# An antibody against a bacterial rhodanese-related sulfurtransferase

The surface this antibody Fv covered on its target, a bacterial rhodanese-related sulfurtransferase, consisted of strands and adjoining loops, with hydrophobic side chains lying among acidic ones. Binding was never measured, and every structure and outcome here is a computed prediction.

Target sequence: MYLLAMVMKQITVDIFEWLQNWYKKQCDGDWEHLYGIKIENIDNPGWSVSVDLIDTALTNRAFEKIQYDHGDDNWLICQVKDNKFEGAGDSDKLVEILSMFKQWVDNS

Starting antibody: VH: EVQLVESGAEVKKPGSSVKVSCKASGGNTKFLFISWVRQAPGQGLEWMGRIFLYFDFARYAQKFQGRVTITADESTSTAYMELSSLRSEDTAVYYCARIRKYRGSPVMDYWGQGTTVTVSS VL: QSALTQPASVSGSLGQSVTISCTGTSSELGNLKYVSWYQQHPGKAPNLMIYDTNRPSGVSNRFSGSKSGNTASLTISGLQAEDEADYYCSSWLDQEGAVFGGGTKLTVL

The predicted pose of the binder on its target:
């Protein structure tokens, strides 16, 4: 019981710490002045995540587009286009978008 | 505020296709959701589908599945509706409209001027 | 599709009030979800008048909306000649998207 609760809490904290660490790895004195990560809200409501990939290890790396639409409260799209990872989804999808980015990065 | 300008009237033969454009300008156009709605002469309004313009990500009313294709060009803030295998019953005014939520209610709050499509032999 | 039922026509005299009803006819519309009302003059695009029970900015306070169960109503008070138009209700279905009523022609006498 206690150990399972600790593991579930660790998983939640890990996605944002993972993203923070990924960002730090891209910082080389130049990249962070031109590129970055954007997380914004969509006026429908929802989330948009954009990650610049140019001059990273992910440049030109293939990504299988992910999308589904089960109504206005259950939709998601993730793609790589023009050297950007782009994800969007309804108001419940932020963690899922970030997890898809992490999984893609980790599966190299 | 956003403005929606549609392409000009079309006269088409049965069996052909038509592609109507809807250009968004003014206001914030980055994350627009655009509906397509048609109205046959003397008839009511009929929702065809909508698109999330930035991602070229469309959803269709079941009635139009397989005959309508809704696409977008985010670089020009333009949505497109293409209807194939045209019949005389497809003669209608075709509107684009912005979808937006107000207090949780989705509405079509800004409309294009409409595009008349006439299908005749 | 007419999953929403409206009267085909209503009429009223200048300065009076009229009410246009919109009733859901299926189990999915039994508690109308996200009802909105549109006014359409001949040859013009529809114009949003009411969303749920609220008025958008710029719409006259002569227009009001209400909802009870599977029926929504648009009430127009102080009728003016320019109120003569077609009026459509709309609701949203999770799988189908937007649905419109058949429309109501308002004649101002």
């Amino acid at each position: 019981m206690y150990l399972l609760a600790m593991v579930m809490k660790q998983i939640t904290v890990d996605i944002f710490e993972w993203l923070q660490n990924w960002y730090k790895k891209q910082c080389d004195g130049d990249w962070e002045h031109l590129y970055g990560i954007k997380i914004e809200n969509i006026d429908n409501p929802g989330w948009s995540v954009s990650v610049d990939l140019i001059d990273t290890a992910l440049t030109n790396r293939a990504f299988e587009k992910i999308q589904y639409d089960h109504g206005d409260d259950n939709w998601l799209i993730c793609q790589v286009k023009d050297n950007k990872f782009e994800g969007a989804g309804d108001s419940d999808k932020l963690v899922e978008i970030l997890s898809m980015f992490k999984q893609w990065v980790d599966n190299s | 505020e956003v403005q929606l300008v549609e392409s000009g009237a079309e006269v088409k033969k049965p069996g052909s296709s038509v592609k109507v454009s809807c250009k968004a300008s003014g206001g914030n156009t980055k994350f627009l959701f655009i509906s397509w709605v048609r109205q046959a002469p003397g008839q009511g309004l009929e929702w065809m589908g909508r698109i999330f313009l930035y991602f070229d990500f469309a959803r269709y009313a079941q009635k139009f599945q397989g005959r309508v294709t809704i696409t977008a060009d985010e670089s020009t803030s333009t949505a497109y509706m293409e209807l194939s295998s045209l019949r005389s019953e497809d003669t209608a005014v075709y509107y684009c409209a912005r979808i937006r939520k107000y207090r949780g209610s989705p509405v079509m709050d800004y409309w294009g001027q409409g595009t008349t499509v006439t299908v005749s032999s | 599709q007419s999953a929403l039922t409206q009267p085909a026509s209503v009429s009223g005299s200048l300065g009076q009030s009229v009410t246009i009803s919109c009733t859901g006819t299926s189990s999915e519309l039994g508690n109308l979800k996200y009802v909105s009302w549109y006014q359409q003059h001949p040859g013009k695009a529809p114009n949003l008048m009411i969303y749920d029970t609220n008025r958008p900015s710029g719409v006259s306070n002569r227009f009001s909306g209400s909802k009870s169960g599977n029926t929504a109503s648009l009430t127009i008070s102080g009728l003016q000649a320019e109120d003569e138009a077609d009026y459509y209700c709309s609701s949203w279905l999770d799988q189908e998207g937007a649905v419109f009523g058949g429309g109501t022609k308002l004649t101002v006498l």

Antibody residues carry H: for the heavy chain or L: for the light chain, with sequential numbering along each. Target residues have no prefix.

At the start, H:Phe31, H:Phe33, H:Phe52, H:Phe55 and H:Phe57 spread over the region around Ile42, Trp75, Ile77 and Ala88. Salt bridges joined H:Lys30 to Glu40, H:Arg50 to Asp69 and Asp72, and H:Arg100 to Asp43. Each round edited the best design so far, called the baseline, and was compared with it.

## CDR-H3 and the Asn44 loop

In round 1, variant H:K101Y/L:Q95K behaved as an improved binder in the prediction and became the baseline. H:Lys101 had only rested against Pro45. The tyrosine kept that contact, lay against Asn44, and hydrogen-bonded to Asn44 and Asp72. L:Gln95 had grazed His70, while the lysine found no lasting partner.

Elsewhere, H:Arg59 met Gly71 and H:Glu74 paired with Lys81, but H:Arg50 lost Asp72. A ring with a polar tip plausibly suited these loops, although neither edit was tested alone.

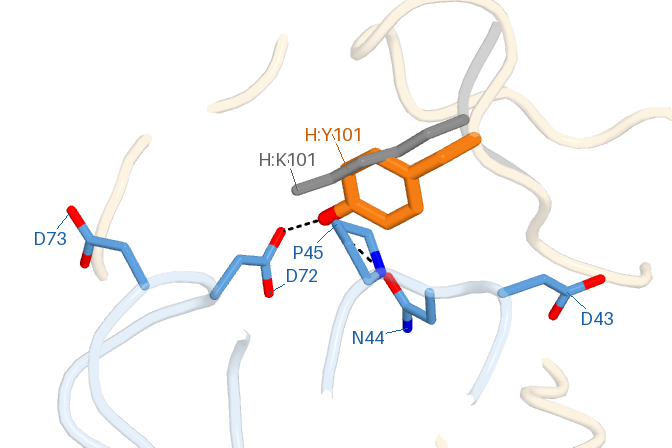
H:K101Y beside Asn44, Pro45 and Asp72, with the old side chain gray, the new one orange and target residues blue. Throughout, dashed lines are the polar contacts of just the one model drawn; the text follows the consensus of the predictions, so the two can differ.

## CDR-H1 and CDR-H2 over the strands

In round 2, the modelled interaction between the target and the H:F31L/H:F33K variant suffered badly. H:Phe31 had covered Glu40, Ile42 and Ser48, and H:Phe33 had leaned on Asn44 and Trp75. The variant could not be placed reliably, so its contacts were unknown. Burying a charge beside Trp75 may have been costly, as may shrinking the side chain over Ile42.

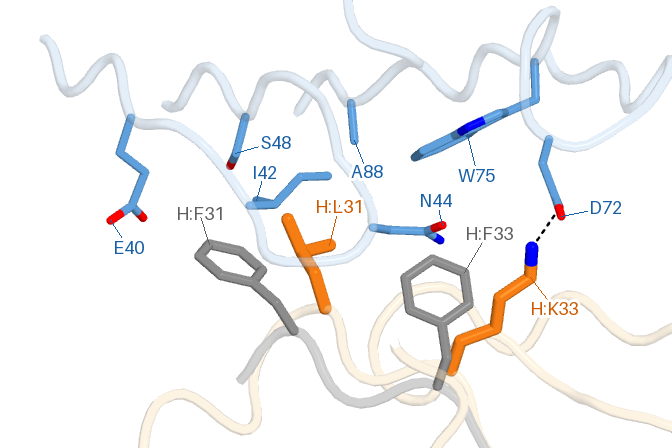
H:F31L/H:F33K near Glu40, Ile42, Asn44, Ser48 and Trp75.

My read on round 3, H:F33Y/H:F57E, was a large loss in predicted affinity. H:Phe57 had spanned Gln67, Asp69, Trp75 and Ile77, sharing the tryptophan with H:Phe33. No dependable complex emerged. Glutamate would have replaced a hydrophobic ring with a negative charge near Asp69, an unpromising exchange, though the added hydroxyl at H:33 could also have interfered.

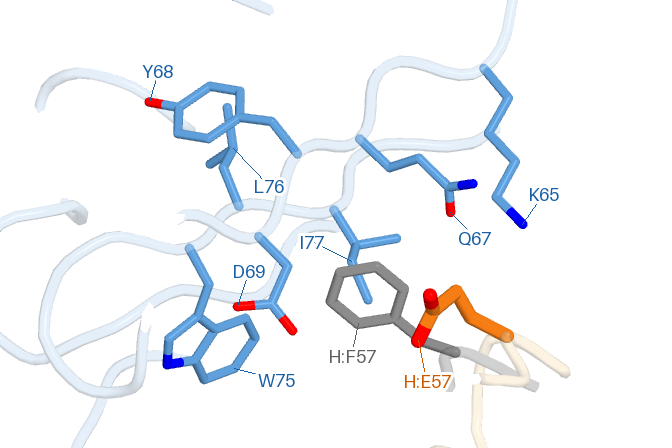
H:F57E near Gln67, Asp69, Trp75 and Ile77.

In round 4, variant H:F31Y/H:F52R was predicted to be a severely compromised binder. Both phenylalanines had touched Ile42, and H:Phe52 had also reached Trp75 and Ala88. The new binding geometry was uncertain. Arginine is expensive to strip of water and probably fitted this nonpolar patch poorly, but its effect could not be separated from the tyrosine's.

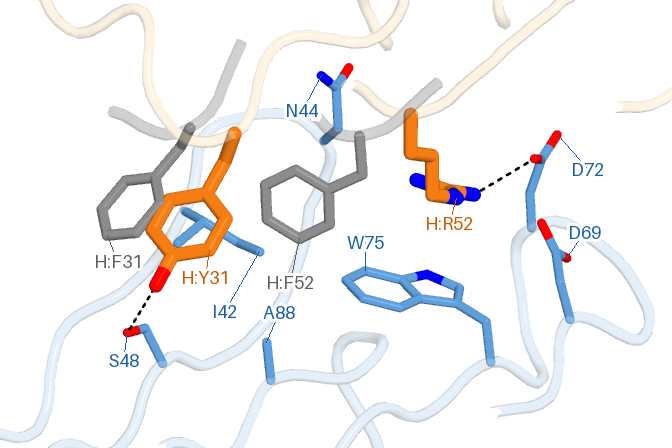
H:F31Y/H:F52R with Ile42, Ser48, Trp75 and Ala88.

In round 5, with H:F31S/H:R59G, the computed interaction suffered heavily. In the baseline, H:Phe31 covered Ile42 and its neighbours, while H:Arg59 touched Gly71 and formed salt bridges with Asp69 and Asp72. The variant's placement was too doubtful to read contacts from. Such small residues presumably gave up both hydrophobic cover and charge pairing, and the round 1 design remained the baseline.

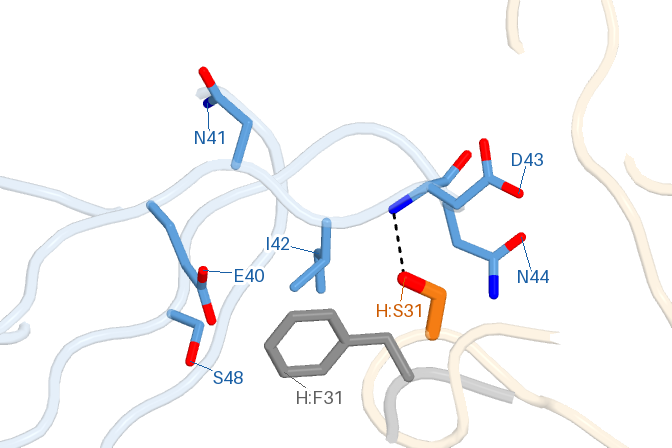
H:F31S near Glu40, Ile42 and Ser48.

## CDR-L3 and the Asp72 loop

Round 6, L:D94P, read as a gain in predicted affinity, and the edit was kept. The aspartate had only brushed Gly71 and Asp72. Proline settled against Asp72, their backbones formed a hydrogen bond, and L:Trp92 gained its own hydrogen bond to Asp72. Removing a negative charge beside an acidic loop probably helped, and proline's rigidity may have held the backbone in a suitable shape.

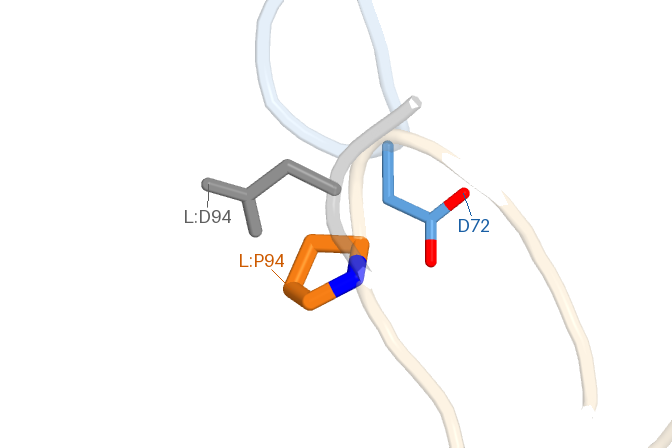
L:D94P beside Asp72.

## The heavy chain from Glu86 to Asp43

In round 7, variant H:F52L/H:Y54H behaved as a compromised binder in the model. Leucine retained Trp75 but no longer reached Ile42 or Ala88. Histidine preserved the tyrosine's hydrogen bond to Glu86 without its packing. H:Phe55 picked up Gly87, whereas H:Tyr101 lost Pro45 and its bond to Asp72. The smaller side chains seemed to fill the interface less completely.

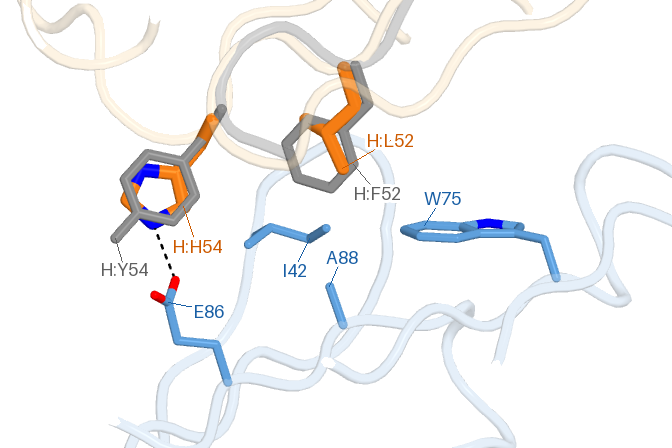
H:F52L/H:Y54H with Ile42, Trp75, Glu86 and Ala88.

In round 8, the predicted interaction with the H:F31L/H:R100E variant suffered greatly. Leucine held on to Ile42 but let go of Glu40 and Ser48. Glutamate abolished the salt bridge to Asp43 and made no stable contact, perhaps because the acids repelled each other. H:Tyr101 lost its bond to Asp72, and a new hydrogen bond from L:Lys95 to the His70 backbone evidently did not compensate.

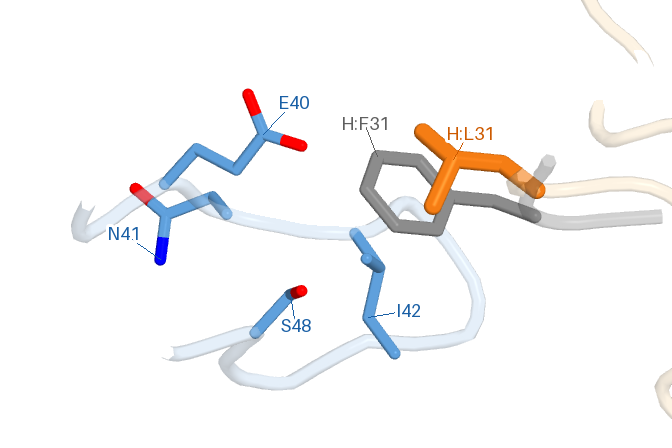
H:F31L beside Glu40, Asn41, Ile42 and Ser48.

My read on round 9, H:R100N, was a steep drop in computed affinity. The short, neutral asparagine scarcely reached Asp43, where arginine had made a salt bridge, and H:Tyr101 again lost its bond to Asp72. This single edit showed that the position mattered in this baseline, without distinguishing lost charge from lost bulk.

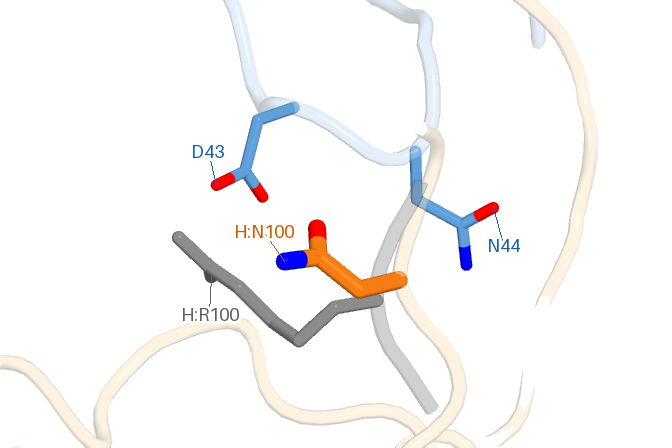
H:R100N next to Asp43 and Asn44.

## Around Asn44 and Asp72

In round 10, variant H:R59Y/H:Y101R was modelled as a weaker binder, leaving the round 6 baseline in place. H:Tyr59 merely lay against Asp69, giving up the salt bridges to Asp69 and Asp72. H:Arg101 kept Pro45, hydrogen-bonded through its backbone to Asn44, and engaged both the charge and the backbone of Asp72.

However, L:Trp92 and L:Pro94 lost their hydrogen bonds to Asp72, and H:Phe57 left Trp75. The new arginine may have competed for a residue that the light chain already served well.

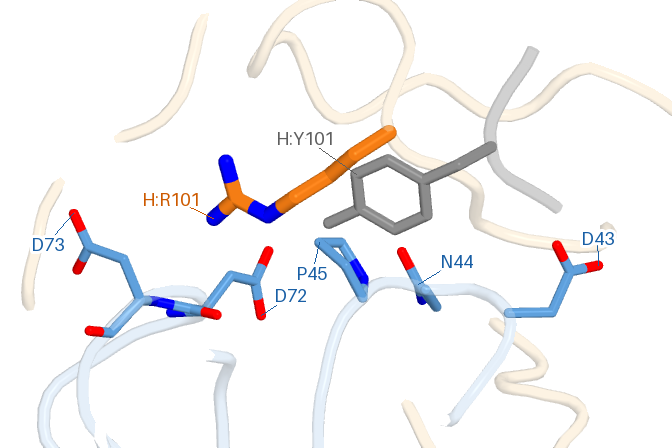
H:Y101R among Asn44, Pro45 and Asp72.

In round 11, the modelled interaction with the H:P106Y/L:E96T variant benefited greatly, and both edits entered the baseline. Neither original residue had held a contact with the target. H:Tyr106 now lay against Asn44 and Asp72 and hydrogen-bonded to the Asn44 backbone. H:Phe55 gained Gly87, while H:Arg59 lost Gly71 and H:Tyr101 its bond to Asp72.

The tyrosine appeared to fill unused space between the target's loops. L:Thr96 stayed out of steady contact, but removing an acid near an acidic surface could also have contributed.

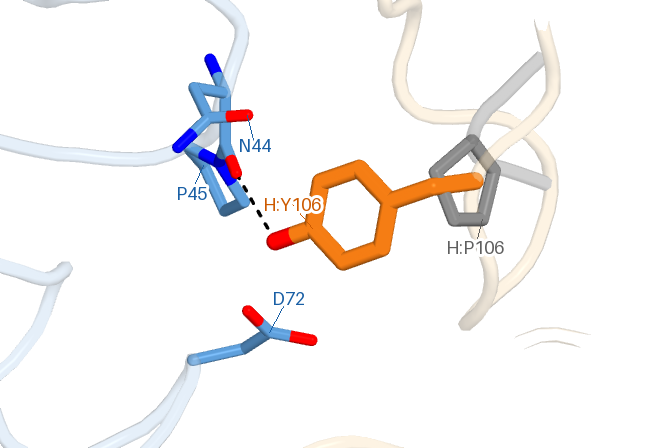
H:P106Y with Asn44, Pro45 and Asp72.

## The edges at His70, Asp43 and Glu86

Round 12, L:K95R, probably made no real difference to predicted affinity and was not kept. Lysine had rested on Gly71, whereas arginine only skimmed His70 and Gly71. Neither formed a salt bridge, so there was apparently little to gain from exchanging one positive group for another.

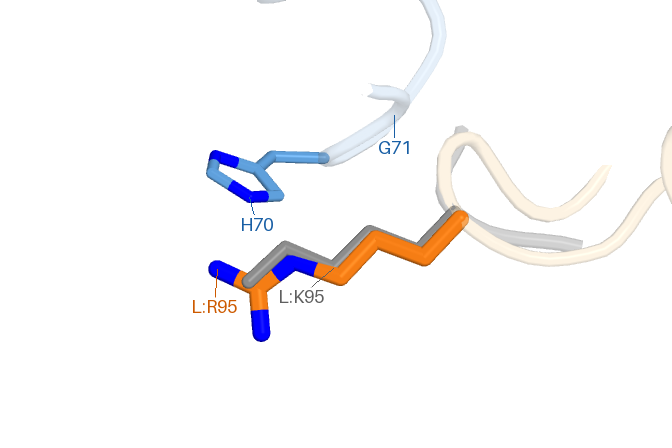
L:K95R beside His70 and Gly71.

In round 13, variant H:R100Y behaved in the prediction as a binder equivalent to the baseline, which kept its arginine. The salt bridge to Asp43 disappeared, and tyrosine made no persistent contact in its place. That bridge therefore looked dispensable here, despite round 9. A bulky residue may have supported the loop better than asparagine, or the round 11 edits may have made the design more tolerant. The contacts did not settle the question.

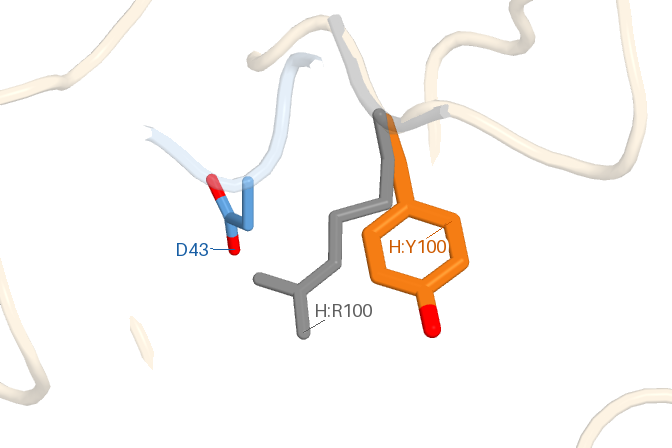
H:R100Y near Asp43.

In round 14, the computed interaction with the H:Y54F/H:F55L variant was essentially unaffected, and the baseline stood. H:Phe54 still lay against Glu86, without the hydrogen bond. H:Leu55 reached Ile77, Gln79, Glu86, Gly87 and Ala88, just as phenylalanine had.

Elsewhere, H:Leu32 met Asp43 and H:Phe33 met Ile42, but H:Glu74 approached the like-charged Glu86 and H:Tyr106 lost its bond to Asn44. Nonpolar packing seemed sufficient at the edited positions, although gains and losses may have cancelled.

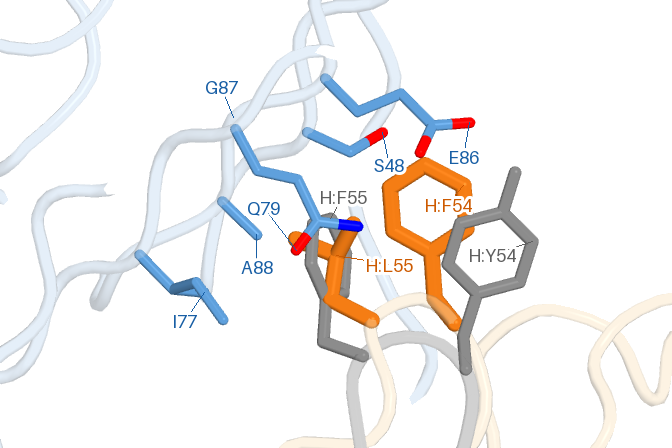
H:Y54F/H:F55L with Ile77, Gln79, Glu86, Gly87 and Ala88.

My read on round 15, L:K95Q, was little change in expected affinity, so lysine stayed. Restoring the starting glutamine traded contact with Gly71 for a hydrogen bond to the His70 backbone. This tolerance suggested that H:K101Y had mattered more in round 1, though the baseline had since changed.

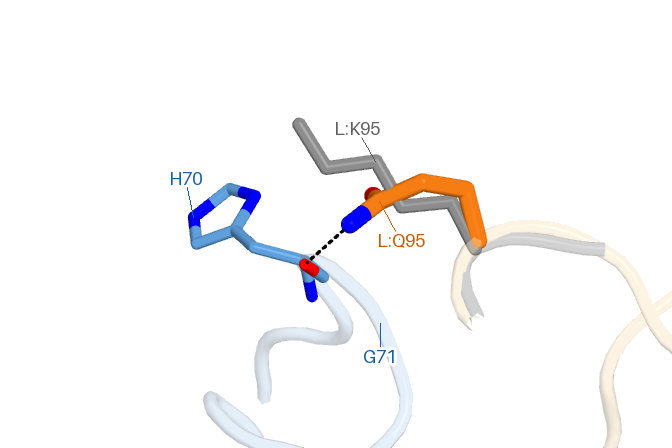
L:K95Q next to His70 and Gly71.

## CDR-H1 and CDR-H3 on the Asn44 loop

In round 16, variant H:F33V/H:R100N was predicted to bind far more poorly. Valine lost the phenylalanine's contact with Trp75 and hardly reached Asn44, while asparagine only grazed Asp43. H:Phe31 also lost Ser48, and H:Phe52 lost Ile42 and Ala88, although the H:Phe55 backbone gained a hydrogen bond to Gln79. Removing one ring may have loosened its neighbours, but H:R100N had already been damaging alone, so the blame could not be assigned.

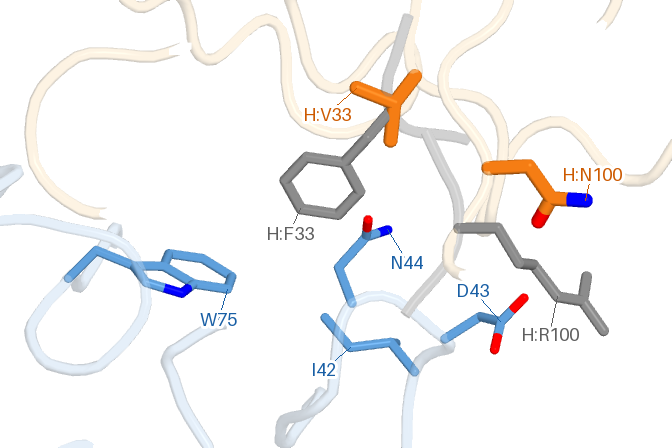
H:F33V/H:R100N with Ile42, Asp43, Asn44 and Trp75.

In round 17, with H:Y101W/H:Y106F, the modelled interaction was about unchanged, and neither edit was kept. Tryptophan covered Asn44 and Pro45 as tyrosine had, adding a hydrogen bond from its backbone to Asn44. H:Phe106 stayed against Asn44 and Asp72 but lost the bond to the Asn44 backbone. Aromatic surface therefore seemed more important than either hydroxyl.

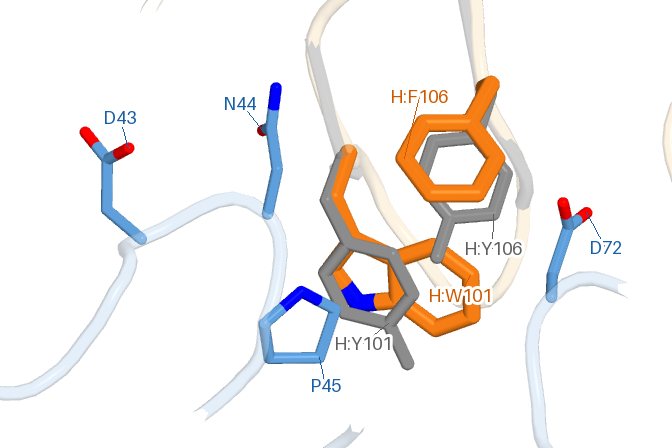
H:Y101W/H:Y106F among Asp43, Asn44, Pro45 and Asp72.

## The whole interface

The best design was the round 11 baseline, carrying H:K101Y/H:P106Y/L:D94P/L:Q95K/L:E96T. It was predicted to be a far better binder than the start, and its interface was modelled with confidence.

Final antibody: VH: EVQLVESGAEVKKPGSSVKVSCKASGGNTKFLFISWVRQAPGQGLEWMGRIFLYFDFARYAQKFQGRVTITADESTSTAYMELSSLRSEDTAVYYCARIRYYRGSYVMDYWGQGTTVTVSS VL: QSALTQPASVSGSLGQSVTISCTGTSSELGNLKYVSWYQQHPGKAPNLMIYDTNRPSGVSNRFSGSKSGNTASLTISGLQAEDEADYYCSSWLPKTGAVFGGGTKLTVL

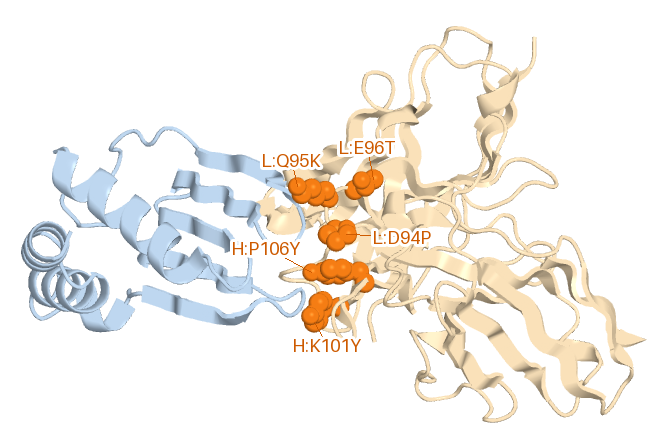
The final complex, with the target pale blue, the antibody pale orange and side chains that differ from the start as orange spheres.

The predictions favored an aromatic core of H:Phe31, H:Phe33, H:Phe52 and H:Phe57 over Ile42, Trp75, Ile77 and Ala88. Every variant that shrank or charged one of these rings fared worse, though always alongside another edit. Around that core, the best design placed H:Lys30, H:Arg50, H:Arg59 and H:Arg100 against the target's acids.

At the Asn44 and Asp72 loops, the favored designs had aromatic residues at H:101 and H:106, with L:Pro94 and L:Trp92 engaging Asp72 and a neutral residue at L:96. There was room for phenylalanine at H:54 with leucine at H:55, for tyrosine at H:100, and for arginine or glutamine at L:95. The predictions argued against small or charged residues in the core, asparagine at H:100, acids facing the target's acids, and new contacts made at the expense of the light chain's hold on Asp72.